# Substitutions in an antibody Fv modelled against acyl-CoA binding domain containing 7

The target is acyl-CoA binding domain containing 7 from the killifish Nothobranchius furzeri, and the sequence used may represent a single domain. The site is a largely helical surface with adjoining loops, mixing hydrophobic, aromatic and charged side chains.

Target sequence: LTETQFLMINLIIIIRIKNNKLCIFWKPTNEELLTLYGLYKQVLVGDVNTERPTVDPTGKAKWDAWQSRKGMSKDDAMATYITEANGIISKYGM

Starting Fv: VH: EVQLLESGGGLVQPGGSLRLSCAASGFTFDAYFMAWVRQAPGKGLEWVSLLNDDGILTYYADSVKGRFTISRDNSKNTLFLQMNRLRVEDTAVYFCVRANFLPLQAIDLWGRGTLVTVSS VL: DIQMTQSPSTLSASVGDRVTMTCRASQTVSYYLAWYQQKPGKAPKLLIYQADNLESGIPSRFSGSGSGTEFTLTISSLQPDDVATYYCQQSFGAPTFGLGTKVEIK

Structure prediction before any mutation:
């Protein structure tokens, strides 16, 4: 488990709070969760490599979020993940 | 029908091993993190281990680190817990649970549990 | 690890009573607190997530409130079906549970 993967799984927000740098009162929306999820999959696995689920709306949404990042390098997906997480911190952490 | 069904519990002596299985149905198994939570008889709940959706990233409670191994087979919709060097304090009902991508979220699906008893 | 303290440990009330129980964290957990109901011999069932969001399919007499270190679960009108033990759980750090509040009908 690399430090970067640890940050993504435990959210950058949690790790920053544990380091006593920030207090975040964030209630994730489904859109925010899916954005982070798609980037997390692109970082960890790379391009989508499964078929779209057929019967599970949550599974379909997660797959679509991952698919929307197809072609991004792992480094670009990681940078984008950090940018999105920092945006959440700015929006909800004031 | 969305469900989780654990198996593999039983009676074992200290130092022994058991392998728990959890069969998932009714949802897209490979889109979810999975975990094990245990409850000692007459006691509260204790999380044991967490595994991400593709089975690469793991987290273990300190009390089980080095002794337990969580894994999954997404082609069979099955989660596993290999428990080695079992101790009396590992006696508990073990629940398979569905978790979300962010560990910040609650456990929305629990299995029925399987009892593990460790005694001489 | 973050310690979760629930009070009271046992709560007796009459059908129709408003019932309130509390959960206190040893350090801030933001909104990342869930409440579960567990009946003897059964798995826990999620009631409330993110401190105050009612899980789908849970009766509206259940509500949650709080943030940071202090949280409350309220049953607005206690029903016989609500006899159970209630657990809080934080997910801000490594997940930990409170020891539970047992609710009884007197």
């Amino acid at each position: 488990l690399t430090e970067t993967q640890f940050l993504m799984i435990n959210l950058i927000i949690i790790i920053r709070i544990k380091n006593n740098k920030l207090c975040i009162f964030w209630k994730p929306t489904n859109e925010e969760l899916l954005t982070l999820y798609g980037l997390y999959k692109q970082v960890l696995v790379g391009d989508v490599n499964t078929e779209r689920p057929t019967v599970d709306p949550t599974g379909k949404a997660k797959w679509d979020a991952w698919q929307s990042r197809k072609g991004m390098s792992k480094d670009d997906a990681m940078a984008t993940y950090i940018t999105e997480a920092n945006g959440i911190i700015s929006k909800y952490g004031m | 029908e969305v469900q989780l069904l654990e198996s593999g519990g039983g009676l074992v002596q200290p130092g022994g091993s058991l392998r728990l299985s959890c069969a998932a149905s009714g949802f897209t198994f490979d889109a979810y993190f999975m975990a094990w939570v245990r409850q000692a008889p007459g006691k509260g709940l204790e999380w044991v281990s967490l595994l991400n959706d593709d089975g690469i990233l793991t987290y273990y409670a300190d009390s089980v680190k080095g002794r337990f191994t969580i894994s999954r087979d997404n082609s069979k919709n099955t989660l596993f817990l290999q428990m080695n060097r079992l101790r009396v304090e590992d006696t508990a009902v073990y629940f398979c649970v569905r978790a979300n991508f962010l560990p910040l979220q609650a456990i929305d699906l629990w299995g029925r549990g399987t009892l593990v008893t460790v005694s001489s | 690890d973050i310690q979760m303290t629930q009070s009271p440990s046992t709560l007796s009330a009459s059908v129709g009573d408003r019932v309130t129980m509390t959960c206190r964290a040893s350090q801030t957990v933001s909104y990342y607190l869930a409440w579960y109901q567990q009946k003897p011999g059964k798995a826990p069932k999620l009631l409330i997530y993110q401190a105050d969001n009612l899980e789908s399919g849970i009766p509206s007499r259940f509500s949650g409130s709080g943030s940071g270190t202090e949280f409350t679960l309220t049953i607005s009108s206690l029903q016989p079906d609500d006899v159970a033990t209630y657990y809080c759980q934080q997910s801000f750090g490594a997940p930990t549970f409170g020891l539970g509040t047992k609710v009884e009908i007197k």

All structures and outcomes here come from computational prediction, with nothing measured in a laboratory. Antibody residues are marked HC (heavy chain) or LC (light chain), and unmarked residues belong to the target. Numbering runs sequentially along each chain.

In the starting model, CDR-H1 reaches Asp56 and Lys62, CDR-H2 meets Tyr37, Tyr40 and Lys41, and CDR-H3 lies against Trp26, Leu33 and nearby tyrosines. The light chain covers the loop from Ile24 to Lys27. Each trial modifies the best design so far, called the template, and is compared with it.

## Trial 1: LC Tyr31 to Asn

Changing LC Tyr31 to Asn is expected to hurt greatly. In the template, this CDR-L1 ring rests against Phe25 and Lys27, while the variant cannot be placed reliably. With the rest of the antibody unchanged, a small amide may be a poor replacement for that broad surface.

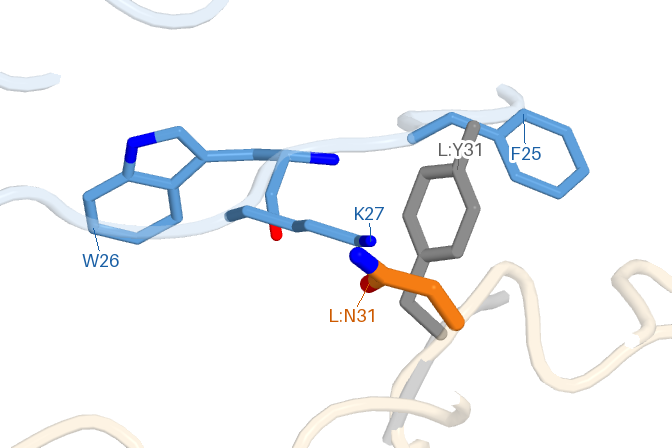
LC Tyr31 to Asn is overlaid on the template's pose near Phe25, Trp26 and Lys27, with the old side chain gray, the new one orange and target residues blue. Here and below, any dashes link polar atoms that lie close in one sampled model; the discussion ignores those that don't recur across predictions.

## Trial 2: HC Thr58 to Ser, HC Asn100 to Glu, LC Tyr31 to Asn

Together, HC Thr58 to Ser, HC Asn100 to Glu and LC Tyr31 to Asn are expected to hurt. HC Asn100 in CDR-H3 only grazes Lys62, whereas the longer, negatively charged glutamate forms a salt bridge with it. However, the antibody moves, LC Asn31 finds no lasting partner, and LC Ser30 leaves Phe25. HC position 58 has no regular contact in either form. The light-chain losses may outweigh the new charge pair.

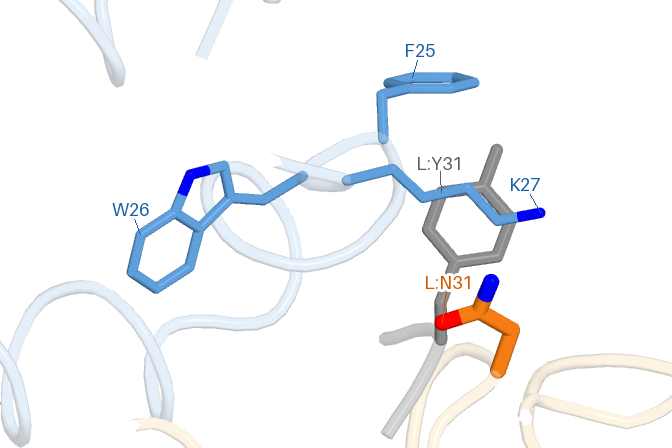
LC Tyr31 to Asn is shown with Phe25, Trp26 and Lys27.

## Trial 3: LC Asp52 to Glu

Lengthening LC Asp52 to Glu is expected to hurt. Both acids form a salt bridge from CDR-L2 to Lys27, but the pose changes. LC Ser30 loses Phe25, it and LC Tyr31 settle against Ile24, and LC Phe92 meets Lys18. The extra methylene may preserve the charge pair at the cost of a less suitable orientation.

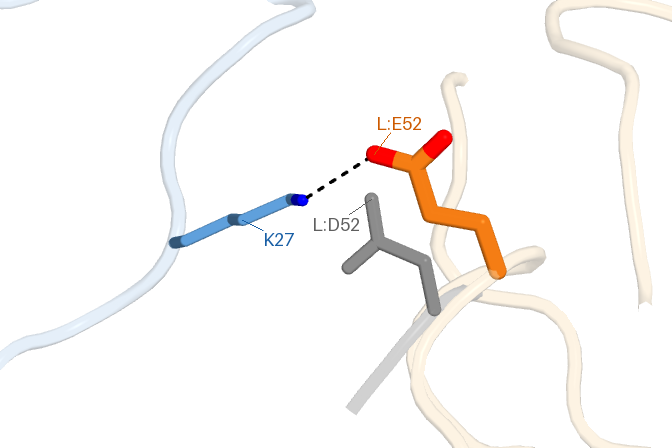
LC Asp52 to Glu is shown beside Lys27.

## Trial 4: LC Ser30 to Lys

The substitution of LC Ser30 to Lys is expected to hurt severely. The CDR-L1 serine hydrogen bonds to the Ile24 backbone and touches Phe25, while the variant has no dependable placement. A long, charged side chain probably fits poorly where a small hydroxyl approaches the backbone so closely.

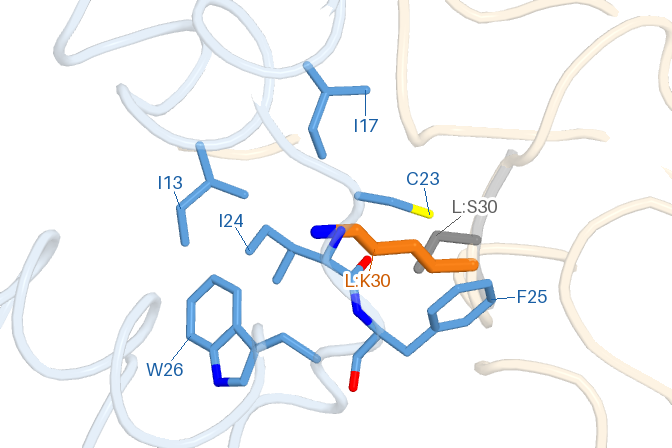
LC Ser30 to Lys is overlaid on the template's pose near Cys23, Ile24, Phe25 and Trp26.

## Trial 5: HC Gln105 to Trp

Enlarging HC Gln105 to Trp is expected to hurt. The CDR-H3 glutamine just brushes Leu33, whereas the indole lies against Asn10 in an altered pose. HC Tyr32 gains Asp56 and Thr58 as partners, but HC Phe101 loses Tyr40 and LC Ser30 loses Phe25. The rigid ring may disturb more than it adds.

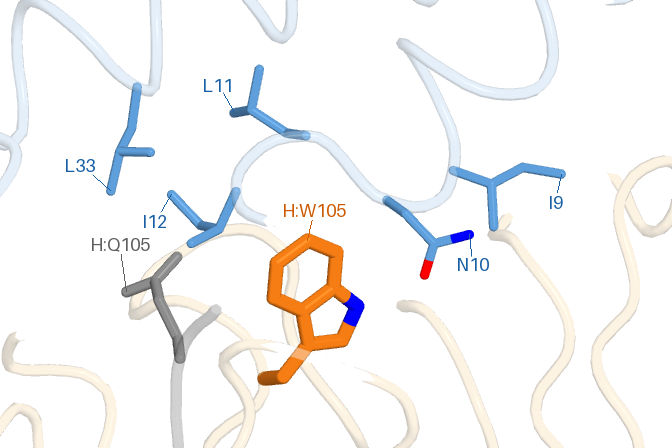
HC Gln105 to Trp is shown with Asn10, Leu11, Ile12 and Leu33.

## Trial 6: HC Ala31 to Trp, HC Tyr32 to Asn, LC Tyr31 to Ile

Combining HC Ala31 to Trp, HC Tyr32 to Asn and LC Tyr31 to Ile is expected to hurt badly. No credible complex emerges. In the template, the HC Ala31 backbone hydrogen bonds to Lys62, HC Tyr32 skims Asp56, Thr58 and Lys62, and LC Tyr31 covers Phe25 and Lys27. Crowding in CDR-H1 or the loss of either tyrosine could be responsible.

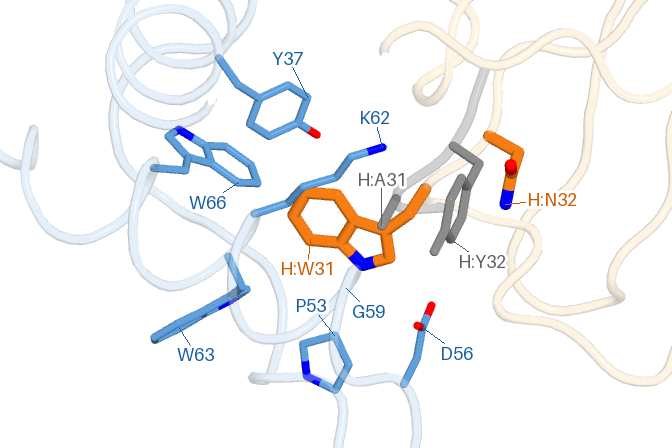
HC Ala31 to Trp and HC Tyr32 to Asn are shown near Tyr37, Pro53, Asp56 and Lys62.

## Trial 7: HC Leu102 to Tyr

With HC Leu102 changed to Tyr, the substitution is expected to hurt. The CDR-H3 leucine nestles against Trp26 and Leu33, while the tyrosine meets Leu33 and Tyr37 and makes a backbone hydrogen bond to Lys62. The antibody repositions, adding contacts through HC Tyr32 and HC Leu57, but HC Phe101 loses Leu36, Tyr37 and Tyr40. The larger ring appears to displace its neighbour from this hydrophobic patch.

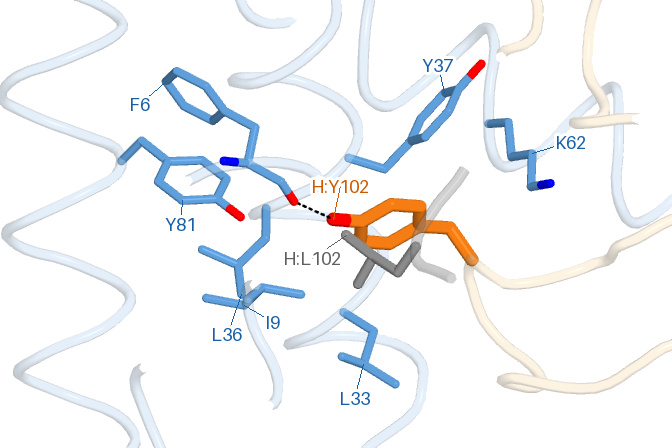
HC Leu102 to Tyr is shown near Leu33, Leu36, Tyr37 and Lys62, with the template overlaid on the new pose.

## Trial 8: HC Asp53 to Ser, LC Ser30 to Tyr, LC Tyr31 to Leu

The set of HC Asp53 to Ser, LC Ser30 to Tyr and LC Tyr31 to Leu is expected to hurt greatly. HC Asp53 in CDR-H2 hydrogen bonds to Tyr37 and Tyr40 and pairs with Lys41, a network that short, neutral serine is unlikely to reproduce. The light-chain changes also replace residues that hold the Ile24 to Lys27 loop. The variant's position is uncertain, and no single cause can be assigned.

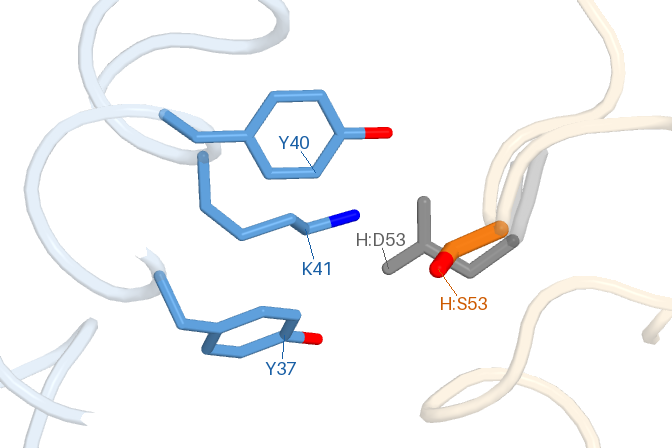
HC Asp53 to Ser is overlaid on the template's pose beside Tyr37, Tyr40 and Lys41.

## Trial 9: HC Asn100 to Glu, HC Pro103 to Lys, LC Tyr31 to Asn

Together, HC Asn100 to Glu, HC Pro103 to Lys and LC Tyr31 to Asn are expected to help, and this variant becomes the template. HC Glu100 again turns a glancing contact with Lys62 into a salt bridge. LC Asn31 gives up Phe25 and Lys27 and only brushes Trp26. As the antibody resettles, HC Leu102 gains Leu34, while HC Phe101 loses Tyr40, LC Ser30 loses Phe25, and LC Tyr32 loses its hydrogen bond to the Trp26 backbone.

The variant differs from trial 2 only in having HC Lys103 and keeping HC Thr58. HC position 103 has no lasting target contact before or after, but removing proline may let CDR-H3 adopt a more suitable shape. The credit belongs to the combination, which includes a substitution that is expected to hurt on its own.

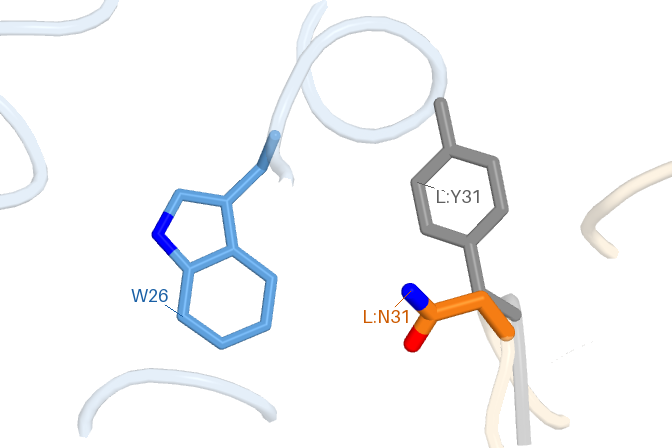
LC Tyr31 to Asn is shown beside Trp26, with the previous template overlaid on the new pose.

## Trial 10: HC Phe27 to His, HC Tyr32 to Leu, HC Asp54 to Lys

On the new template, changing HC Phe27 to His, HC Tyr32 to Leu and HC Asp54 to Lys is expected to hurt severely. Beforehand, HC Phe27 grazes Asp56, HC Tyr32 hydrogen bonds to it, and HC Asp54 touches Val45. Afterwards, no trustworthy pose is found. Leucine cannot supply the tyrosine's hydrogen bond, and a positive charge near Lys41 may be repelled, though these effects are not separated.

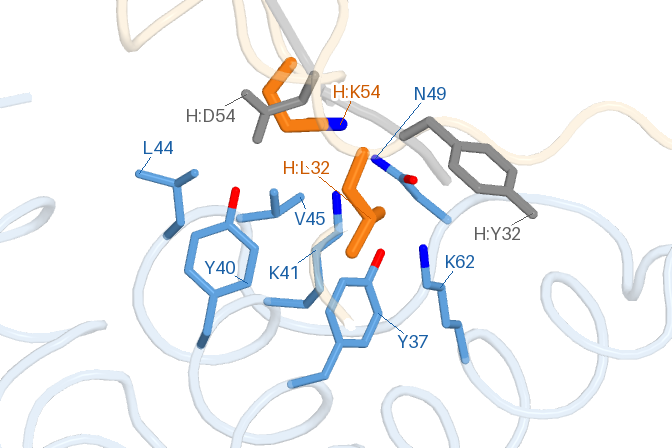
HC Tyr32 to Leu and HC Asp54 to Lys are overlaid on the template's pose near Lys41, Leu44, Val45 and Lys62.

## Trial 11: HC Tyr32 to Leu, HC Asp53 to Pro, LC Tyr32 to Lys

Making HC Tyr32 to Leu, HC Asp53 to Pro and LC Tyr32 to Lys at once is expected to hurt greatly. The complex cannot be modelled with confidence. The substitutions remove the hydroxyl that meets Asp56, the carboxylate that engages Tyr37, Tyr40 and Lys41, and the ring that lies against Ile13. Any of these losses could matter, and proline may also distort CDR-H2.

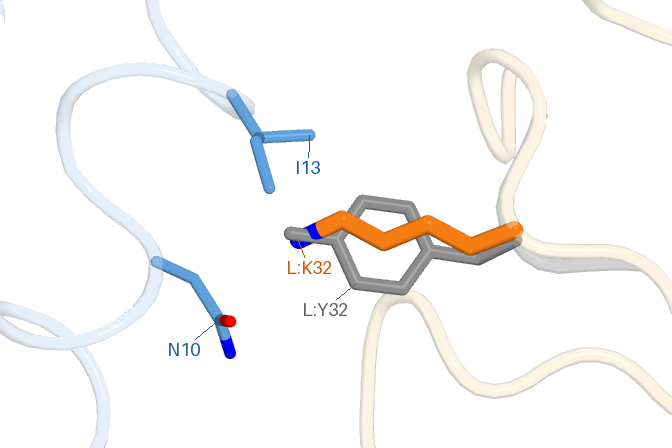
LC Tyr32 to Lys is overlaid on the template's pose near Asn10 and Ile13.

## Trial 12: HC Phe33 to Tyr

Adding a hydroxyl by changing HC Phe33 to Tyr is expected to hurt. The CDR-H1 ring stays against Tyr40 and gains a hydrogen bond to it, yet the pose moves. The contacts do not explain the decline, although burying a polar group may cost more than the bond returns.

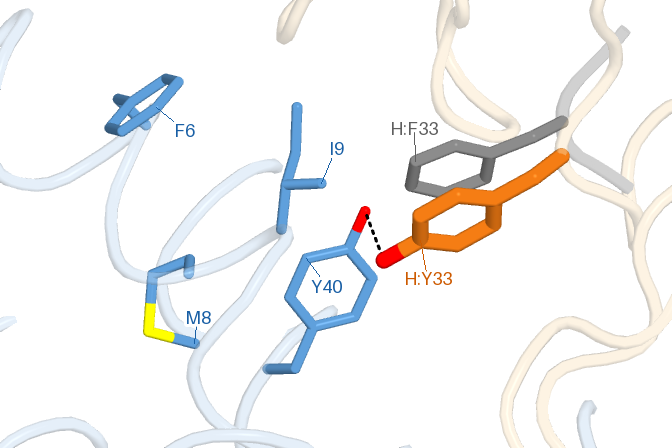
HC Phe33 to Tyr is shown with Phe6, Met8, Ile9 and Tyr40.

## Trial 13: HC Asn52 to His, HC Phe101 to Ser, LC Ser30 to Asp

Jointly, HC Asn52 to His, HC Phe101 to Ser and LC Ser30 to Asp are expected to hurt badly. In the template, HC Asn52 hydrogen bonds to Tyr40, HC Phe101 covers Leu33 and Tyr37, and LC Ser30 no longer has a regular partner. The variant lacks a reliable placement. Losing the phenyl ring or crowding Tyr40 with histidine are both plausible causes.

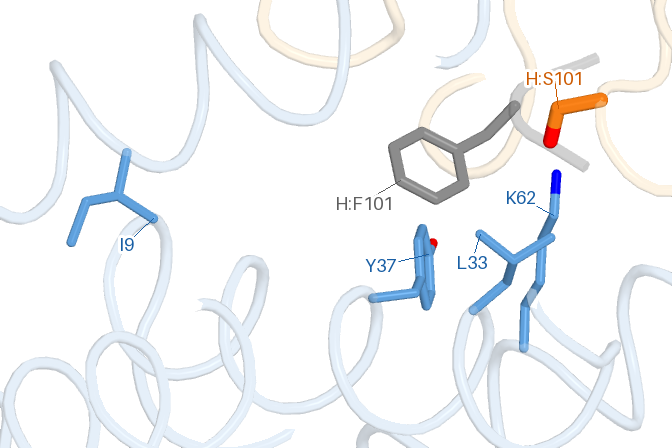
HC Phe101 to Ser is shown with Ile9, Leu33, Tyr37 and Lys62.

## Trial 14: HC Gln105 to Met

Exchanging HC Gln105 for Met is expected to help, and the substitution joins the template. Neither side chain keeps a contact with the target here, so the interface offers no direct explanation. Methionine is flexible and close to glutamine in size, unlike the tryptophan of trial 5, and may support CDR-H3 from within the antibody.

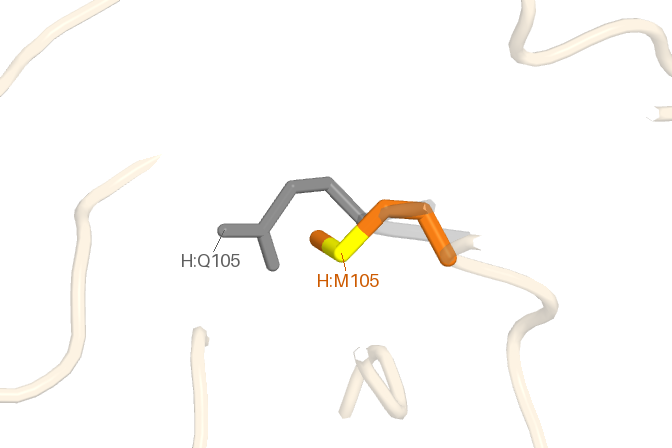
HC Gln105 to Met is shown, with no target residue near enough to be drawn.

## Trial 15: HC Asn52 to Trp

The change of HC Asn52 to Trp is expected to hurt greatly. The hydrogen bond to Tyr40 gives way to nonpolar contact with Ile12 and Tyr40. Nearby, HC Asp53 no longer lies against Lys41, and HC Asp54 loses both Val45 and its salt bridge with Lys41. The bulky indole probably pries CDR-H2 away from the helix.

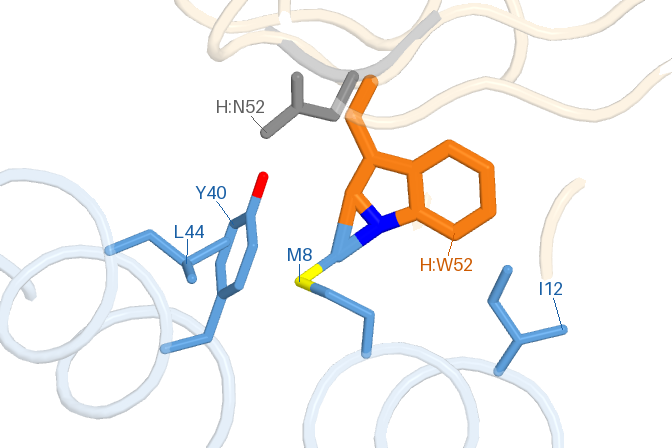
HC Asn52 to Trp is shown with Met8, Ile12, Tyr40 and Leu44.

## Trial 16: HC Asp54 to Thr

Replacing HC Asp54 with Thr is expected to make little difference, and the template is kept. The aspartate pairs with Lys41 and touches Val45, whereas threonine rests against Leu44, which HC Leu57 loses. This second charge pair appears dispensable, perhaps because HC Asp53 also serves Lys41.

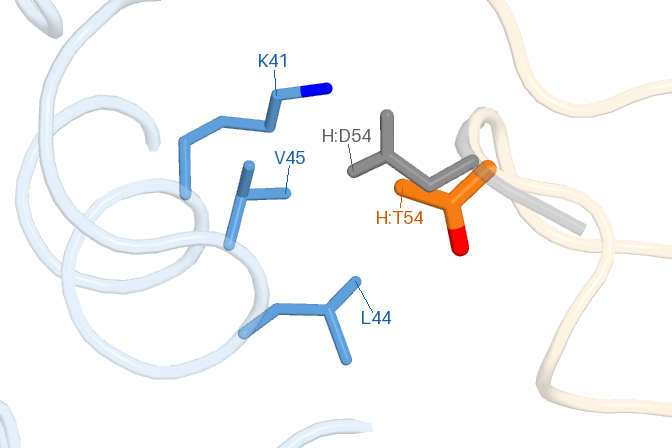
HC Asp54 to Thr is shown with Lys41, Leu44 and Val45.

## The final design

The best design comes from trial 14 and carries HC Asn100 to Glu, HC Pro103 to Lys, HC Gln105 to Met and LC Tyr31 to Asn. It is predicted to be far better than the start, with moderate confidence in its interface.

Final Fv: VH: EVQLLESGGGLVQPGGSLRLSCAASGFTFDAYFMAWVRQAPGKGLEWVSLLNDDGILTYYADSVKGRFTISRDNSKNTLFLQMNRLRVEDTAVYFCVRAEFLKLMAIDLWGRGTLVTVSS VL: DIQMTQSPSTLSASVGDRVTMTCRASQTVSNYLAWYQQKPGKAPKLLIYQADNLESGIPSRFSGSGSGTEFTLTISSLQPDDVATYYCQQSFGAPTFGLGTKVEIK

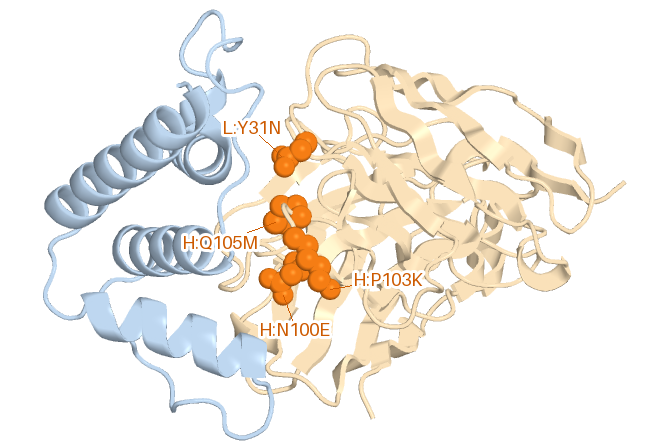
The final complex is shown with the target pale blue, the antibody pale orange and the substituted side chains as orange spheres.

## What this target wants from a binder

The predictions favor a heavy chain that matches the target's polar groups. HC Asn52 offers a compact hydrogen-bonding partner to Tyr40, HC Asp53 engages Tyr37, Tyr40 and Lys41, and HC Thr28 and HC Tyr32 hydrogen bond to Asp56. HC Glu100 pairs with Lys62, and the short acid LC Asp52 pairs with Lys27. The evidence for HC positions 32, 53 and 100 comes only from combined substitutions, while HC position 54 tolerates threonine.

Closely fitting hydrophobic side chains complete the modelled interface. HC Phe33 lies against Leu11 and Tyr40, HC Phe101 against Tyr37, and HC Leu102 against Leu33 and Leu34. HC Ile56 and HC Leu57 cover Leu44, while LC Tyr32 and LC Phe92 meet Ile12. Away from direct contact, methionine is favored at HC position 105, and HC Lys103 and LC Asn31 are supported only in combination with HC Glu100.

The predictions discourage large rings at HC positions 52, 102 and 105, an added hydroxyl on HC Phe33, lysine at LC position 30 and a longer acid at LC position 52. A new contact is a poor guide on its own, because it often comes with a change of pose or the loss of neighbouring contacts.